User: My target is the nucleoid-associated protein Sca_0120: MRGGGNMQQMMKQMQKMQKKMAEEQEKLKDEKVEGSAGGGMVKVVVTGHKEVVDVVIDEEAVDPDDVEMLQDLVLAATNEAMNKADELTSERLGKHTKGLNIPGM

The starting design is a 78-residue minibinder: SPAAKERFLEAFIRTMLTLAALEYRVKSPEDREELRKFAAREGLRAVEVFKETGDAREAIRVLKEAKAEHKRMVRRMQ

Backbone model:
Amino acid sequence: MRGGGNMQQMMKQMQKMQKKMAEEQEKLKDEKVEGSAGGGMVKVVVTGHKEVVDVVIDEEAVDPDDVEMLQDLVLAATNEAMNKADELTSERLGKHTKGLNIPGM
Amino acid sequence: SPAAKERFLEAFIRTMLTLAALEYRVKSPEDREELRKFAAREGLRAVEVFKETGDAREAIRVLKEAKAEHKRMVRRMQ
């Protein structure tokens, strides 16, 4: 092991980074984003932790003779919501520090 | 290899974010601190493995093992 003091300092820096990530993750539990499809006929709401908390379907999206349309709209709205949750997480967490603030690198 | 570094860094960030999120499942401040110390220690170990070997696969294996143990710790602390 090279330089025990240097290792201790890098460990402390890593712990600080982890603490900041944990604090930002706590804030994301209550943040919500929405995906939609079909001009708003289907909406899916998820948290920053990607928990689905609401699905809203307009009556016009429901056609018993065309279930595939509803399936497609739900899929599209869900994927959009999940993408927005990823964007929110990236904005809030240390991954936005492009490149090189990882201790030891 | 720039490609290997990029692959490792992506896995590292994704893993550290996952471990940070798991801290919220534990209420005790002392247990949260222990989880944080473990995540930091294992994260640093993965960085050292990558720097010594240049092998993203080996360093990522360290991250995967750390994530599995971290989940077990969280379960014991609940």

How does it sit?

Expert: The binder's first helix lies against target M14, M17, M21 and Q25, and reaches the tail at M105. Its second helix covers the target's helical face from M7 to K19. All structures and binding changes here are computed, not measured in a lab.

User: Call the best design so far the template. Do A40Y and V47S undermine what it does well?

Expert: In the second helix, A40 nestles against target M11, M14 and Q15, while V47 meets target G104 and M105. Yes, the pair badly undermines predicted binding. No reliable pose emerges, but tyrosine may crowd a tight spot while serine gives up hydrophobic surface.

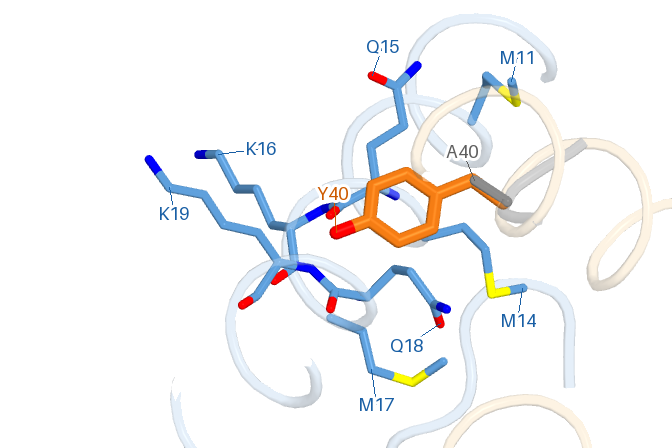
A40Y overlaid on the template's pose, with the old side chain gray, the new one orange, and target residues including M11, M14 and Q15 blue. Only one of the repeated predictions is pictured each time, with dashes for its possible hydrogen bonds; the text follows the consensus of the predictions, so the two can differ.

User: Is K5L with A20G an upgrade?

Expert: In the first helix, K5 touches target M105, and A20 touches target M21 and A22. No, it's a large predicted downgrade. The mutant's placement is uncertain; glycine may loosen the helix, though neither mutation is tested alone.

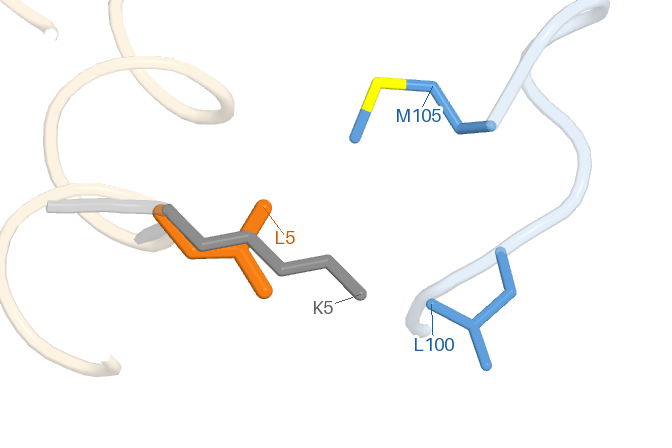
K5L overlaid on the template's pose, near target L100 and M105.

User: Are R36E and V47M likely to make the binder stickier?

Expert: R36 lies along target Q18 and K19, and V47 against the target's tail. No, the prediction is less sticky. Without a dependable pose, contacts cannot say why.

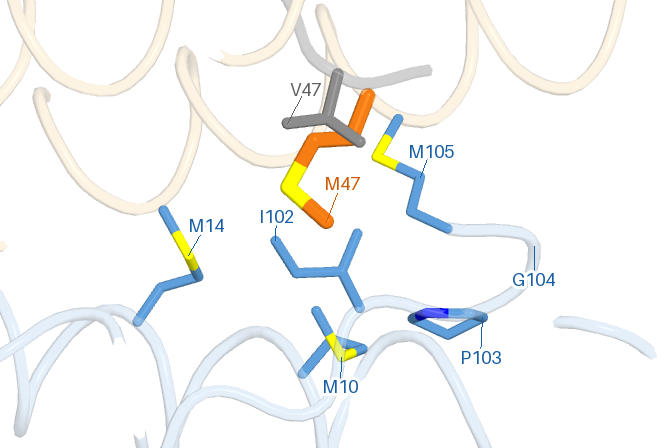
V47M near target I102, G104 and M105.

User: Do A20F and Y24R make it a weaker binder?

Expert: A20 faces target M21 and A22. Y24 hydrogen-bonds to the backbone of target A22, Q25 and E26, and also reaches target K29 and H49. Yes, it is predicted to be weaker. The new arrangement is unresolved, but phenylalanine may be too bulky for alanine's space.

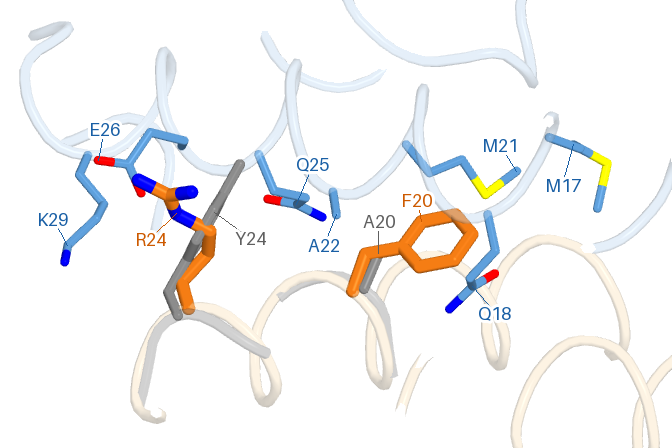
A20F and Y24R overlaid on the template's pose, near target M21, A22 and E26.

User: Tell me whether L44E affects binding.

Expert: L44 sits among target M7, M10, M11 and M14. It seems to matter: modelled binding weakens. The pose shifts and E44 touches only target M7, probably because a charge is costly to bury among methionines.

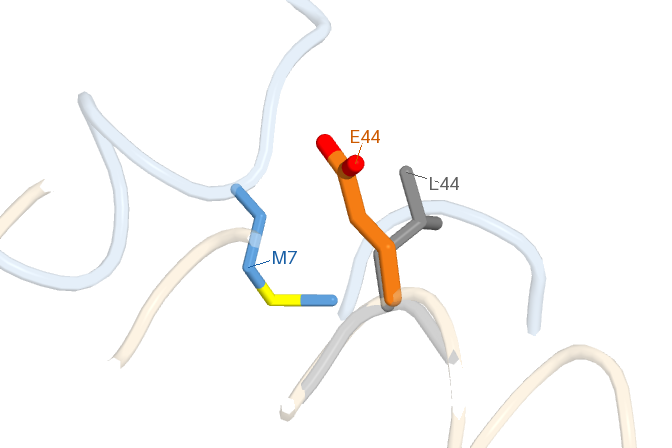
L44E beside target M7, with the old binder overlaid on the new pose.

User: Will I13P and L44Y let it engage more strongly?

Expert: I13 only grazes target M21 and I102, while L44 occupies that methionine patch. No, it is expected to engage less strongly. No pose is trustworthy, though proline, lacking a backbone amide hydrogen, could disrupt the first helix.

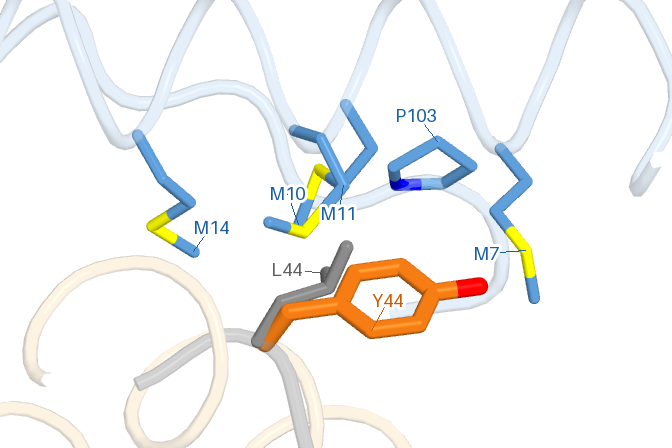
L44Y near target M7, M10, M11 and M14.

User: Does L17F undermine what the template does well?

Expert: L17, in the first helix, touches target M21 and L93. No, it is predicted to build on it. F17 keeps both, adds target Q25, L28 and T89, and makes a backbone hydrogen bond to that glutamine. Binder I13 also gains target L93, and binder M16 gains target M17. The larger ring plausibly fills the space between helical stretches of the target. This mutant becomes the template.

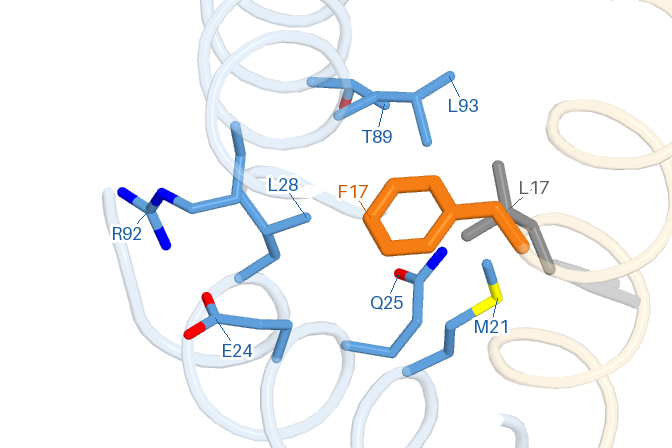
L17F among target M21, Q25, L28, T89 and L93.

User: Is I13V an upgrade?

Expert: I13 now contacts target L93, T97, L100 and I102. No, it's a predicted sideways move. Valine loses only target I102, suggesting that this contact is dispensable. The template keeps I13.

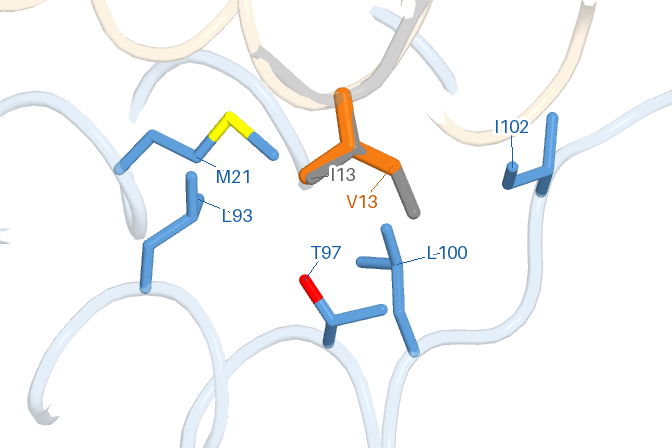
I13V near target L93, T97, L100 and I102.

User: Are F8K and A20Q likely to make it stickier?

Expert: F8 rests on target M105, and A20 on target M21 and A22. No, it is modelled as far less sticky, with no clear pose. Lysine may suit methionine poorly, or glutamine may not fit.

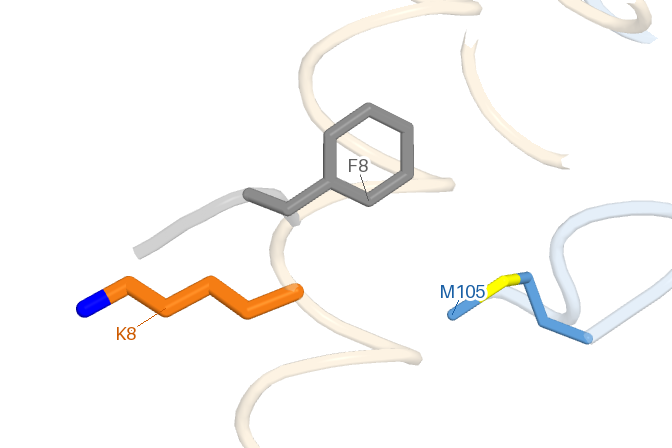
F8K overlaid on the template's pose, beside target M105.

User: Do L9R and I13L make it a weaker binder?

Expert: L9 touches target I102 and M105, and I13 touches target L93, T97, L100 and I102. No, the prediction is a stronger one. R9 hydrogen-bonds to the backbone of target T97 and L100 and still meets target I102, while L13 keeps target T97 and I102. Arginine may satisfy carbonyls exposed where the target's helix ends, but the credit cannot be divided. Both mutations join the template.

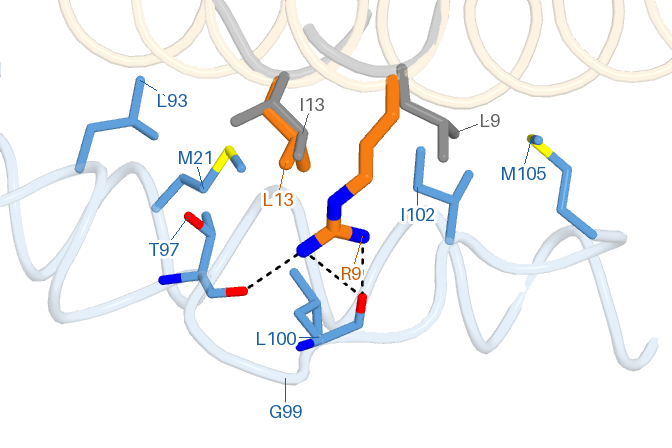
L9R and I13L near target T97, L100 and I102.

User: Tell me whether R36K with A39R affects binding.

Expert: R36 and A39 both touch target Q18, and R36 also meets target K19. It seems to: predicted binding weakens sharply. K36 holds no lasting contact. R39 hydrogen-bonds to target Q18, but binder M16 loses its backbone bond to that residue and binder A20 loses target M21. Despite new contacts elsewhere, the long arginine may be unseating the first helix.

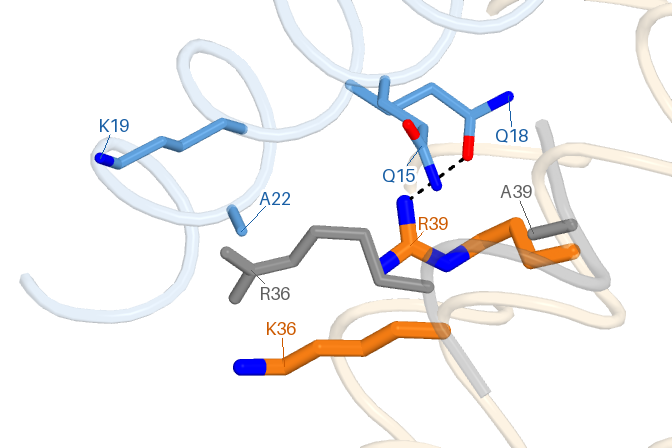
R36K and A39R near target Q18 and K19.

User: Will F17Y let it engage more strongly?

Expert: F17 is surrounded by target M21, E24, Q25, L28, T89 and L93. No, less strongly, by prediction. Tyrosine loses target E24 and L28, perhaps because its hydroxyl is awkward in a largely nonpolar pocket.

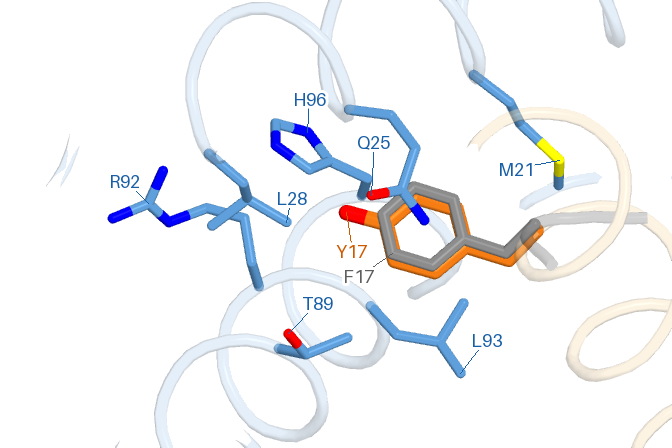
F17Y among target M21, L28, T89 and L93.

User: Do Y24L and F50S undermine the template's strengths?

Expert: Y24 now touches target A22 and E26, hydrogen-bonding to the former's backbone. F50, in the second helix, touches target M105. No, they are predicted to build on them. L24 lies against target Q25 and E26, S50 has no stable contact, and binder K5 loses target M105. These contacts don't readily explain the gain. Both mutations are carried forward.

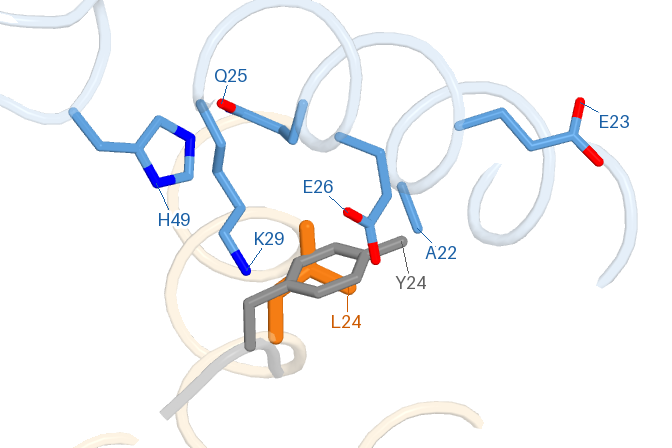
Y24L near target A22, Q25 and E26.

User: Is M16L with R36D an upgrade?

Expert: M16 spans target M14, M17, Q18 and M21, while R36 meets target Q18 and K19. No, it's a computed downgrade. L16 retains only target M21, and D36 has just a backbone hydrogen bond to target Q18. Both replacements may lack the reach of the originals.

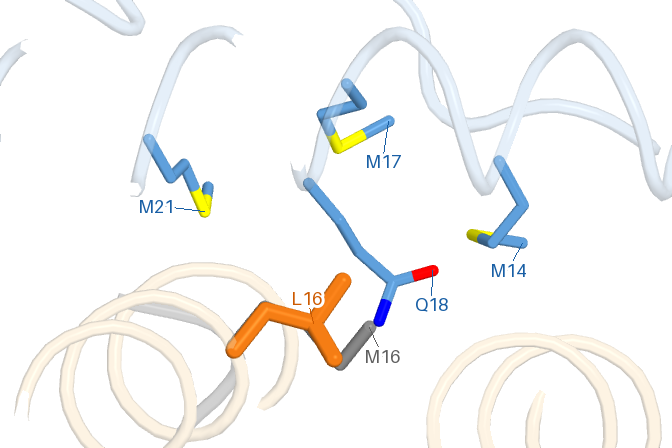
M16L near target M14, M17, Q18 and M21.

User: Is F17L likely to make it stickier?

Expert: F17 fills the pocket bounded by target M21, L28, T89 and L93. No, expect it to be less sticky. Leucine picks up target T97 but loses target E24, L28 and T89, which suggests that the ring's size matters.

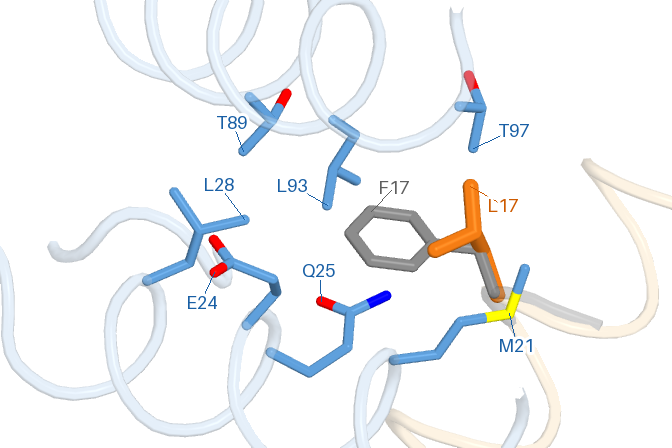
F17L among target M21, L28, T89 and L93.

User: Do L13M and F17Q make it a weaker binder?

Expert: L13 touches target T97 and I102, and F17 occupies the pocket just described. Yes, it is predicted to be much weaker. M13 adds target L100, and Q17 hydrogen-bonds to target Q25 but loses target E24, L28 and T89. Given the other mutants at position 17, losing the ring is the likelier cause.

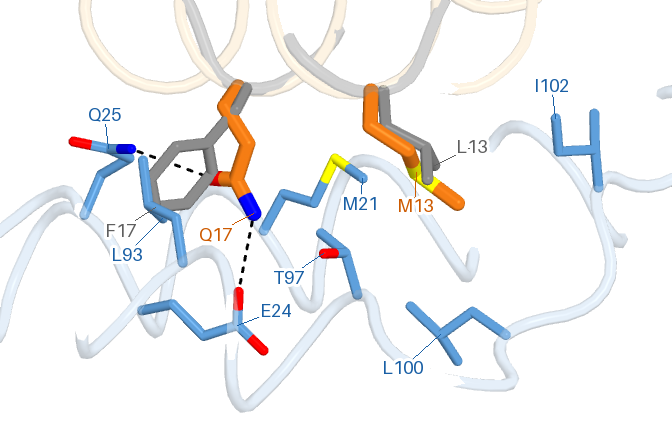
L13M and F17Q near target M21, Q25, L93 and L100.

User: Tell me whether L44V affects binding.

Expert: L44 now touches target M7, M10 and M14. The swap doesn't appear to change predicted binding. V44 trades target M7 for M11, binder E48 picks up target M7, and binder R32 forms a salt bridge with target E26. The flexible methionines probably accommodate a smaller hydrophobic residue. The template keeps L44.

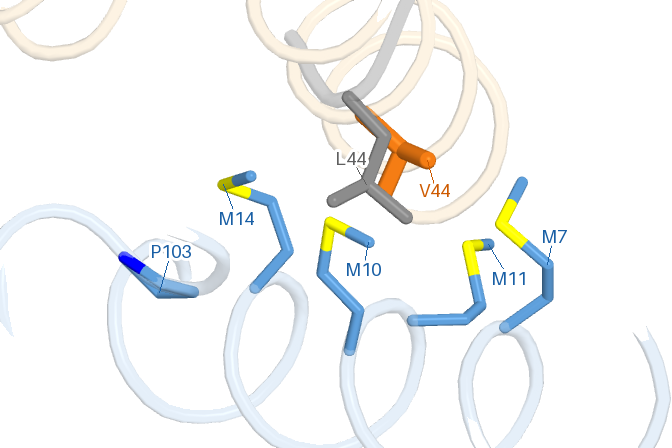
L44V near target M7, M10, M11 and M14.

User: Which design is best overall?

Expert: The one carrying L9R, I13L, L17F, Y24L and F50S. It is predicted to bind far better than the start, with a confidently modelled interface: SPAAKERFREAFLRTMFTLAALELRVKSPEDREELRKFAAREGLRAVEVSKETGDAREAIRVLKEAKAEHKRMVRRMQ

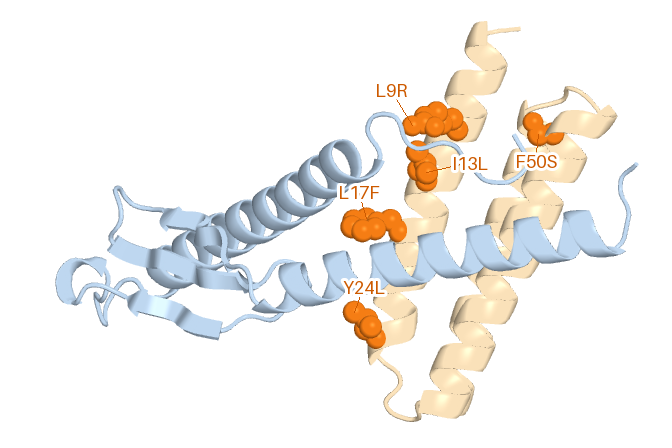
The final complex, with the target pale blue, the binder pale orange, and side chains that differ from the start as orange spheres.

User: What does this target want from a binder?

Expert: The predictions favor hydrophobic cover for its methionine-rich surface. The clearest preference is phenylalanine at binder position 17, bridging target M21, L28, T89 and L93. Binder F12 and M16 cover target M14 and M17, binder F8 and V47 hold the target's tail, and either leucine or valine serves at binder position 44.

Paired mutations give less certain support to binder R9 for backbone hydrogen bonds, R36 along target Q18 and K19, leucines at 13 and 24, and small alanines at 20, 39 and 40. The predictions argue against smaller or more polar residues at 17 and glutamate at 44, and more tentatively against enlarging those alanines or putting proline or glycine in the first helix.